The target is 2-amino-4-hydroxy-6-hydroxymethyldihydropteridine diphosphokinase from unclassified Candidatus Aminicenantes.

Target sequence: MNFILGLGSNLEPRKTYLQQAARLLVEHKIRIEKKSFIYETEPVGDIAQPWFLNCVLQVEGDVKPPTLLNITQKIEFQLGRRRPFCNAPRTIDIDLLLAEDLVIYTEHLVIPHPRLAERKFVLLPLVEIAPQVIHPVYHKSIGQLYQELSDDSKVIKLEPFEF

Starting minibinder: QEKREELEELLEFIERDVYRIEELYESAEKALKEEEKYKSEGSYSPSKKRRKEAEKYAAAAIKYYIRRLYYEIEDLIDDIKMLYELLEEL

The two are predicted to dock like this:
């Protein structure tokens, strides 16, 4: 089954966390078919935050969406673990953006991801690798959604994602 | 001196928790506005089925963001408790 994943980190070393997340996906037998460039992206909100690095991956695996969610959550936990704190702060976000043309609304999983059509840091990398994919709820291509987007945050294309 | 480094790291994590709560709150507000928009556009039209689909999606997004907010607030509370423990050791 084919999926689209969004990766993001704003805790240094940001690029290393993106690379480690991709390697762990491969270790869980999730094949990375396409990768966007790495983008540096302006944080949302009033409180000053370090900028993010974001990228988007097209992946394939012999898994269903709830299983992939479990895998991505294990990776997030593994990379976020810190010594003696009860709850490790998150160092990496791995979002399940699309699962082919499926629409899923469960307690733990919303596909298409709600952030997909609302954030430039998601749509711009996704336009790079899959502009013709159709959003199964809005029935518009990723390219159309990007053209209609009213997010003026800064999203700067940096470099190819190598891991 | 190790406690100073732990304090600085913990303060950085608290700052990130607050940022994520703010981002999720803004996302939840957008989803609420989207749901209200689709509910109020209930006139008879050829796109009524698609408006209903979009309304359901907005409702699912609201639930998603609320669950994420709960999780992030719990993390913030835990980080604040750890902050007090570290301050007592100083």
């Amino acid at each position: 089954m084919n999926f689209i994943l969004g990766l993001g980190s704003n805790l240094e070393p940001r690029k290393t966390y993106l690379q480690q997340a991709a390697r762990l996906l491969v270790e869980h037998k999730i094949r990375i078919e396409k990768k966007s460039f790495i983008y540096e992206t302006e944080p949302v909100g009033d409180i000053a935050q370090p900028w993010f690095l974001n990228c988007v991956l097209q992946v394939e695996g012999d898994v269903k969406p709830p299983t992939l969610l479990n895998i991505t959550q294990k990776i997030e936990f593994q990379l976020g673990r810190r010594r003696p704190f009860c709850n490790a702060p998150r160092t990496i976000d791995i979002d399940l953006l699309l699962a082919e043309d499926l629409v899923i609304y469960t307690e733990h999983l919303v596909i298409p991801h709600p952030r997909l059509a609302e954030r430039k840091f998601v749509l711009l990398p996704l336009v790079e690798i899959a502009p013709q994919v159709i959003h199964p709820v809005y029935h518009k291509s990723i390219g159309q959604l990007y053209q209609e987007l009213s997010d003026d945050s800064k999203v700067i294309k940096l470099e190819p994602f190598e891991f | 001196q190790e406690k100073r480094e732990e304090l600085e790291e913990l303060l950085e994590f608290i700052e990130r928790d607050v940022y994520r709560i703010e981002e999720l709150y803004e996302s939840a507000e957008k989803a609420l506005k989207e749901e209200e928009k689709y509910k109020s556009e209930g006139s008879y039209s050829p796109s009524k089925k698609r408006r209903k689909e979009a309304e359901k999606y907005a409702a699912a997004a609201i639930k998603y963001y609320i669950r994420r907010l709960y999780y992030e607030i719990e993390d913030l509370i835990d980080d604040i408790k750890m902050l007090y423990e570290l301050l007592e050791e100083l």

Every structure and outcome described here comes from computational prediction, with nothing measured at the bench.

## Mutant 1: E23D+Y57R

In the starting binder, E23 on helix 1 only grazes target R115 and R119. Y57 on helix 2 is far more engaged, nestling among target Y105, P112, H135, V137 and Y138 and hydrogen bonding to the backbone of P112 and H113.

The modelled interaction gets much weaker. The mutant cannot be placed reliably on the target, so there are no new contacts to read. Putting a flexible, charged arginine among rings and nonpolar side chains is a plausible cause, but E23D may contribute. The starting design remains the parent, the best design so far and the base for the next mutant.

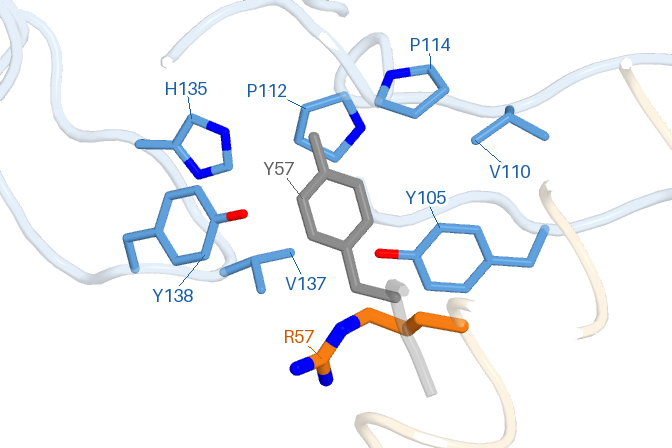
Y57R beside target Y105, P112, H135, V137 and Y138, with the old side chain gray, the new one orange and target residues blue. Each close-up shows one of several predicted models, with close polar atoms joined by dashes; the text counts only contacts that most of the models share.

## Mutant 2: D17F

Binder D17, on helix 1, has no lasting contact with the target. With phenylalanine there, the design is predicted to bind more tightly.

The new ring lies against target N87, A88 and P89, probably covering surface that a short, charged aspartate cannot use. Along the same helix, binder E6 now meets target F85, and binder E9 forms salt bridges with target R81 and R83. This mutant becomes the parent.

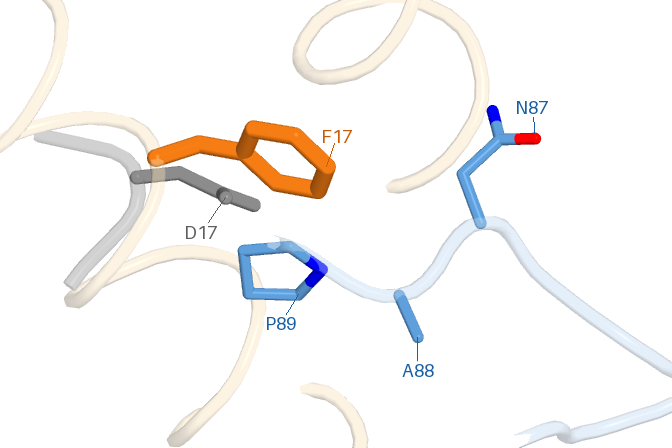
D17F with target N87, A88 and P89.

## Mutant 3: E23D+A60E

In the new parent, E23 rests on target V44 and hydrogen bonds to Q49, while binder A60 on helix 2 touches target Y105. Together, the substitutions are expected to reduce affinity.

D23 forms salt bridges with target R115 and R119, and E60 still touches Y105. However, binder E9, L10 and F13 lose contacts with target R81, C86 and R83, respectively. Those losses may outweigh the new charge pairs, though neither substitution can be singled out. Both are dropped.

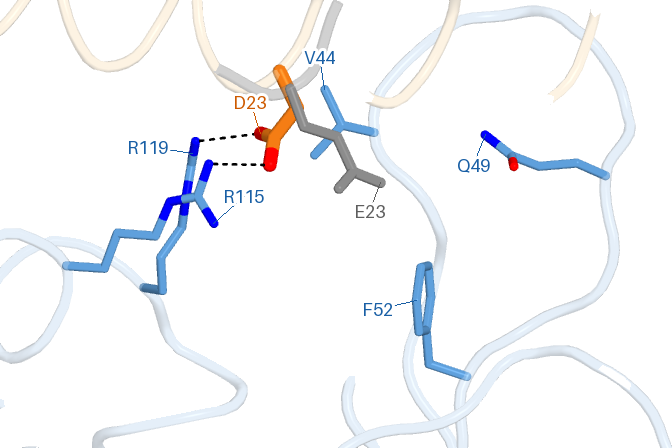
E23D among target V44, Q49, R115 and R119.

## Mutant 4: E15K+R67Q

Binder E15 on helix 1 has no regular partner on the target. R67 on helix 2 lies against target E107, making a salt bridge and a hydrogen bond to its backbone. The modelled interaction gets stronger.

K15 merely brushes target Q49, and Q67 hardly reaches E107, so the local contacts do not explain the gain. Binder Y19 does shift, trading target I47 and A48 for contact with P43 and a hydrogen bond to the V44 backbone. Both substitutions join D17F in the parent, their separate contributions unknown.

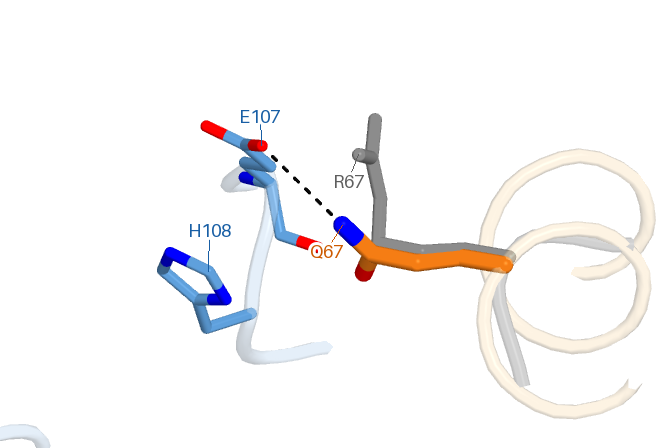
R67Q near target E107 and H108.

## Mutant 5: S27Y+A60H

Two small binder residues become larger: S27 on helix 1, which hydrogen bonds to target R119, and A60, which sits against target Y105 and V110. The pair is predicted to destabilize the complex severely.

No dependable binding arrangement emerges. Crowding is a reasonable guess, but this mutant cannot show which position is responsible. The parent is kept.

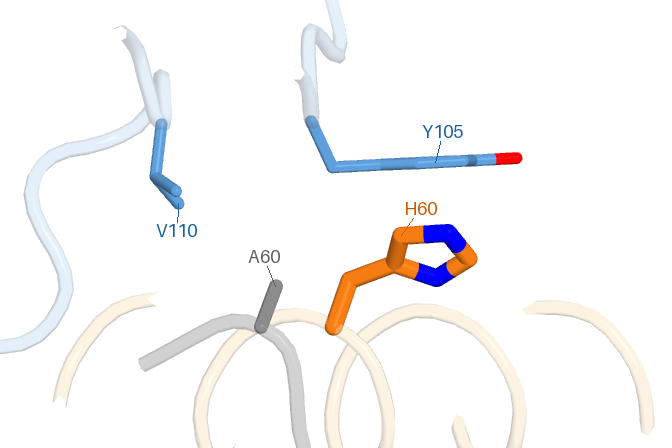
A60H with target Y105 and V110.

## Mutant 6: D75N

Binder D75 on helix 2 touches target N87 and shares a backbone hydrogen bond with it. Replacing the acid with its neutral amide leaves predicted binding about the same.

N75 also touches and hydrogen bonds to N87, suggesting that the charge is dispensable. Hydrogen bonds appear from binder R20 to the target R90 backbone and from binder D78 to N87, without evident benefit. D75 stays.

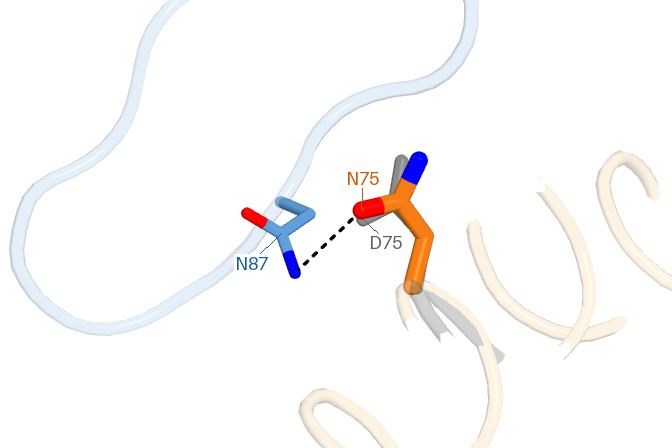
D75N next to target N87.

## Mutant 7: A60H

Histidine now replaces binder A60, beside target Y105 and V110, with no accompanying substitution. The modelled interaction is essentially unchanged.

H60 keeps the contact with Y105 but not with V110. Since histidine is tolerated alone, suspicion for mutant 5 moves toward S27Y or the combination. The parent retains alanine.

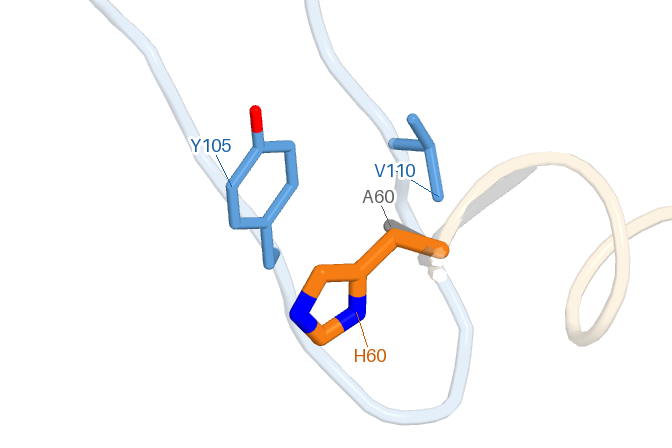
A60H alongside target Y105 and V110.

## Mutant 8: E6M+Y19R

Both positions lie on binder helix 1. E6 touches target F85, while Y19 fits against target P43, V44, Q49 and F52 and hydrogen bonds to the V44 backbone. This mutant is predicted to bind more weakly.

M6 still meets F85. R19 touches Q49 and hydrogen bonds to the target A48 backbone, but gives up P43, V44 and F52. Losing those nonpolar contacts is the likeliest explanation, although the two substitutions are not separated here. Neither is kept.

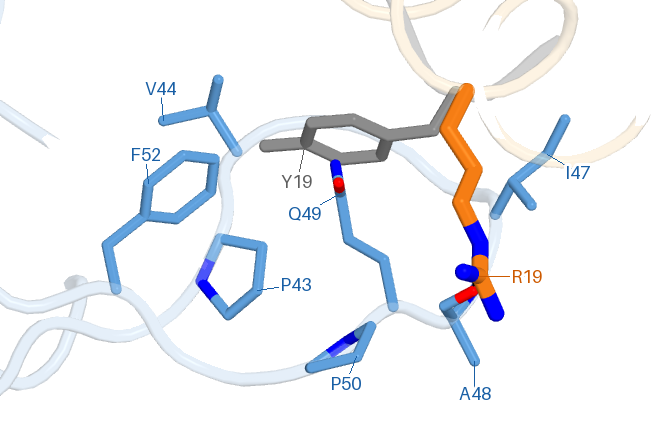
Y19R among target P43, V44, A48, Q49 and F52.

## Mutant 9: Y64F

Binder Y64 on helix 2 lies across target V110, H113 and P114 and hydrogen bonds to H113. Removing its hydroxyl group makes little difference to expected affinity.

F64 loses the hydrogen bond but touches the same residues. The comparison suggests that whatever this position contributes comes mainly from the ring. The parent keeps Y64.

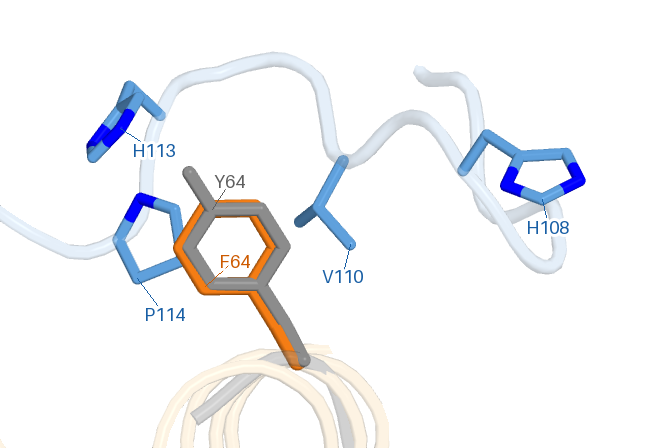
Y64F with target V110, H113 and P114.

## Mutant 10: A31D+A60H

Binder A31 on helix 1 makes no consistent target contact, and A60 adjoins target Y105 and V110. A large loss of affinity is predicted for the pair.

The model finds no trustworthy placement for this binder. Because A60H alone is tolerated, A31D is the stronger suspect, by itself or in combination. Aspartate favors helices less than alanine does and is costly to bury, so it could disturb the binder even from outside the interface. The parent stands.

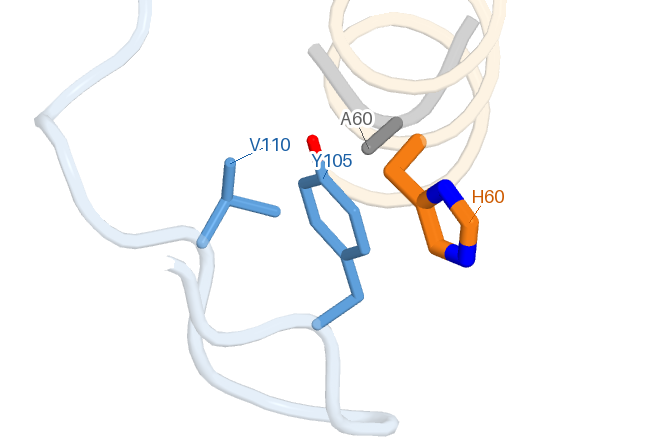
A60H shown with target Y105 and V110.

## Mutant 11: S27Y

Here the only substitution is at binder S27, the hydrogen bond partner of target R119. The modelled interaction becomes far weaker.

Y27 loses that bond and only skims target R115. Farther away, binder E6 separates from target F85 and binder E9 from target R83, as though the bulky ring displaces helix 1. S27Y is thus damaging by itself and could account for mutant 5. Serine stays.

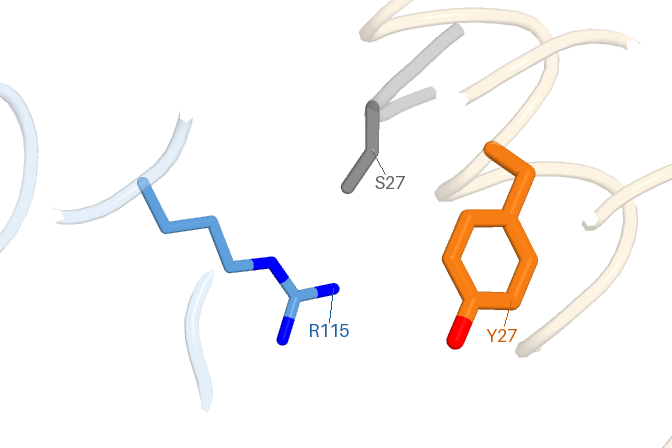
S27Y near target R115, with the old binder laid onto the new pose.

## Mutant 12: E6M+A31D

This mutant alters binder E6, which leans on target F85, and binder A31, which lacks a steady partner. It is predicted to bind much more weakly.

M6 preserves the F85 contact, and D31 comes just within reach of target P114. Binder F13 pulls away from target R81 and R83. Both mutants containing A31D fare very poorly, which strengthens the case against aspartate there, though it has not been tested alone. The parent is unchanged.

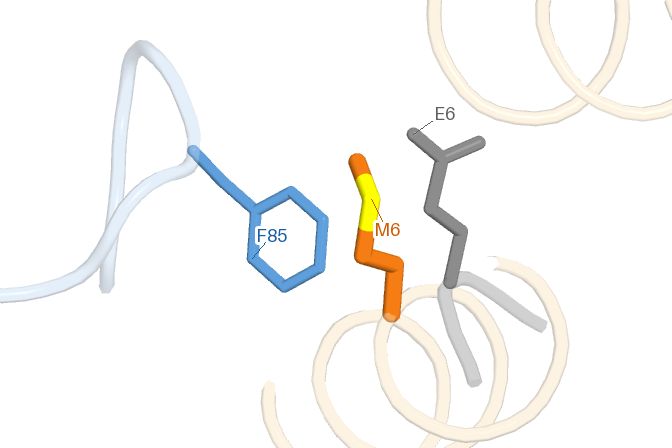
E6M beside target F85.

## Mutant 13: D78S

Binder D78 on helix 2 makes only glancing contact with target N87. With serine in its place, the predicted stability of the complex holds about level.

S78 hydrogen bonds to N87, while backbone hydrogen bonds disappear between binder D75 and N87 and between binder E22 and target D46. These exchanges may simply cancel. The substitution is not carried forward.

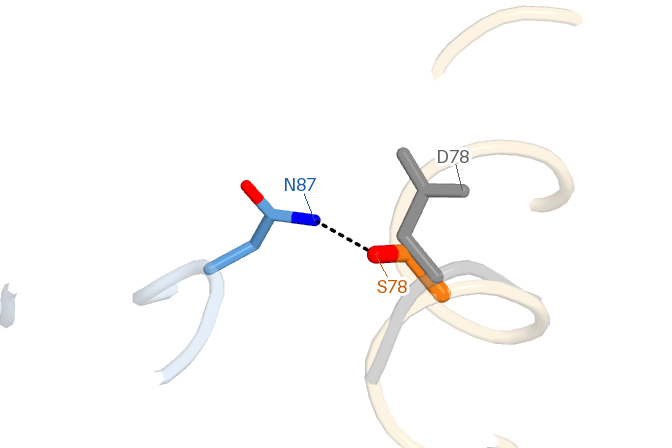
D78S with target N87.

## Mutant 14: F13W+F17L

These phenylalanines sit a turn apart on binder helix 1. F13 contacts target R81, R83, C86, A88 and P89, and F17 covers target N87, A88 and P89. Replacing both is expected to reduce affinity sharply.

W13 lies against target R90 instead, and L17 has no stable contact. The target loop seems to need a particular shape, since other hydrophobic side chains fail to reproduce the fit. The share of each substitution is unknown, and both phenylalanines remain.

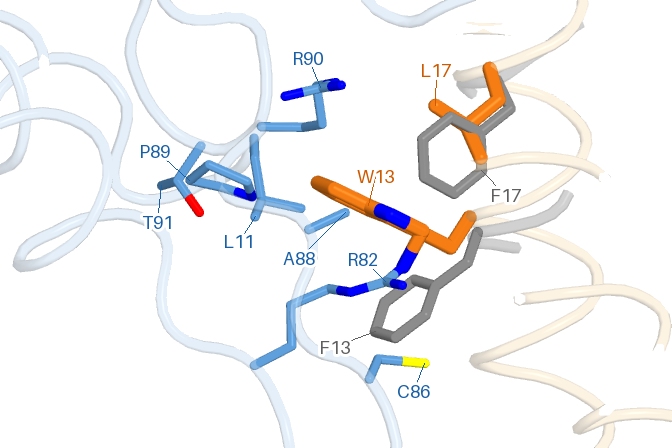
F13W+F17L with target C86, A88, P89 and R90.

## Mutant 15: K15N+A60L

Binder K15 lightly touches target Q49, and binder A60 is tucked against target Y105 and V110. These substitutions are predicted to destabilize the complex greatly.

The binder's position is too uncertain to reveal contacts. Size alone is an unconvincing explanation, because position 60 accepts histidine. Branched leucine might fit worse than a flat ring, or asparagine at 15 might weaken helix 1 or remove a useful charge. Neither substitution is adopted.

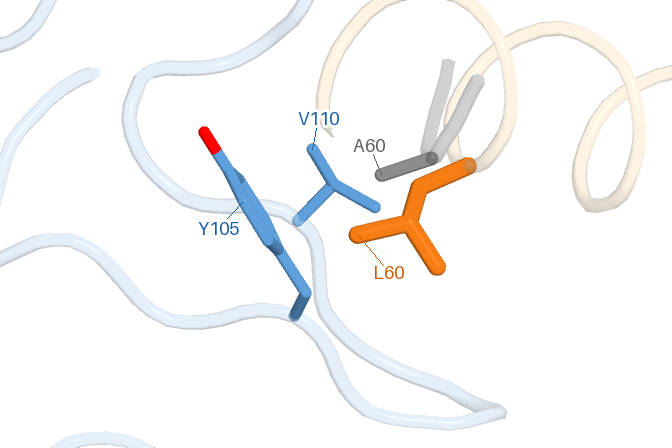
A60L near target Y105 and V110, with the mutant laid onto the parent's pose.

## Mutant 16: M82Q

Binder M82, late in helix 2, rests on target F85. Glutamine leaves the modelled interaction much as it was.

Q82 maintains that contact, so a polar side chain of similar length appears adequate. Binder E72 gains a salt bridge to target R90, while binder E22 loses its hydrogen bond to the target D46 backbone. Methionine is retained.

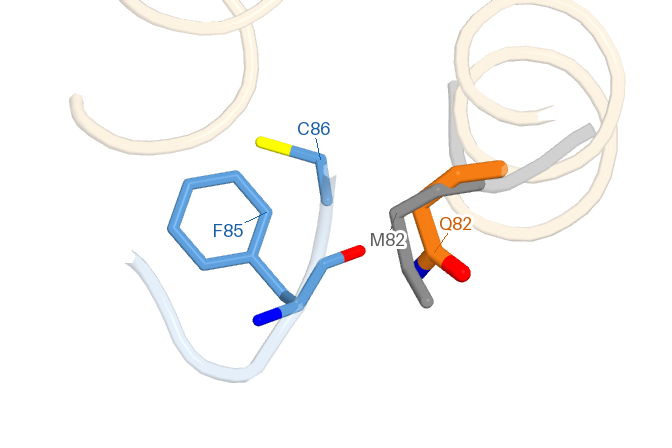
M82Q beside target F85 and C86.

## Mutant 17: R20W

Binder R20 on helix 1 has mixed surroundings: a salt bridge to target D93 and a nearby positive charge on target R90. The tryptophan mutant is predicted to bind more weakly.

W20 lies against target F52 and D93 but cannot form the salt bridge. That pairing is apparently worth more than the added ring contact and any relief from repulsion. R20 stays.

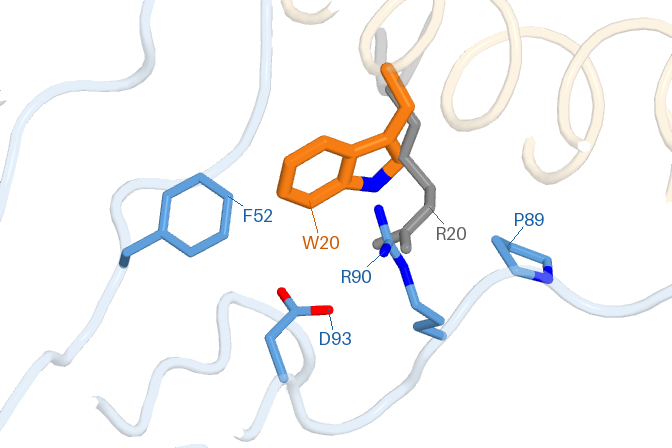
R20W among target F52, R90 and D93.

## Mutant 18: L10I

Binder L10 on helix 1 touches target C86. With its isomer isoleucine, the modelled interaction gets weaker.

I10 meets target F85 instead, and binder R16 and E22 lose hydrogen bonds to the backbones of target R90 and D46, respectively. Isoleucine branches closer to the main chain, which may alter how the helix sits. The parent keeps leucine.

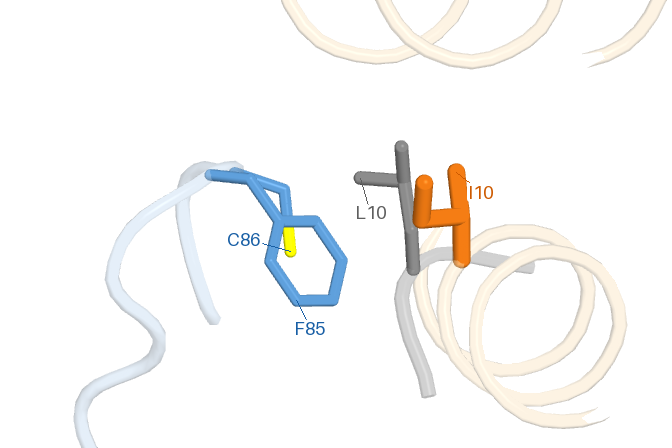
L10I with target F85 and C86.

## What the predictions favor

The best design overall is mutant 4, which carries E15K+D17F+R67Q. Its interface is modelled with confidence, and it is predicted to bind more tightly than the starting design.

Final sequence: QEKREELEELLEFIKRFVYRIEELYESAEKALKEEEKYKSEGSYSPSKKRRKEAEKYAAAAIKYYIQRLYYEIEDLIDDIKMLYELLEEL

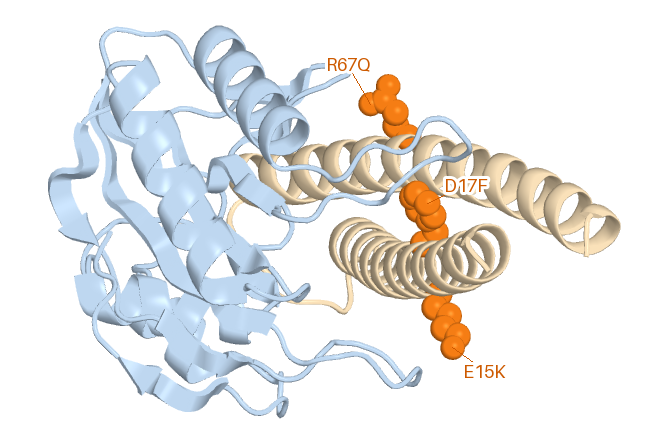
The final complex, with the target pale blue, the binder pale orange and side chains that differ from the start as orange spheres.

On binder helix 1, the predictions favor well-fitted hydrophobic side chains against the target loop from R81 to P89. Phenylalanine at 17 is the clearest gain, leucine at 10 is preferred to isoleucine, and a double mutant tentatively supports phenylalanine at 13. Farther along, they favor arginine at 20 to pair with target D93 and a small hydrogen-bonding residue, serine, at 27 beside target R119.

Aromatic rings also appear to carry other parts of the interface: binder Y19 against target P43, V44 and F52, and binder Y57 among target Y105, P112 and Y138, though the evidence for both comes from double mutants. Binder position 64 accepts either tyrosine or phenylalanine. The binder also tolerates A60H, D75N, D78S and M82Q individually, while E15K+R67Q is supported only as a pair.

The predictions argue against tyrosine at binder position 27 and tryptophan at 20 and, less directly, against aspartate at 31 and arginine at 19 or 57. The combinations E23D+A60E, F13W+F17L and K15N+A60L are also best avoided. A new hydrogen bond or salt bridge is a poor guide by itself here, so judge each substitution by what happens along the whole modelled interface.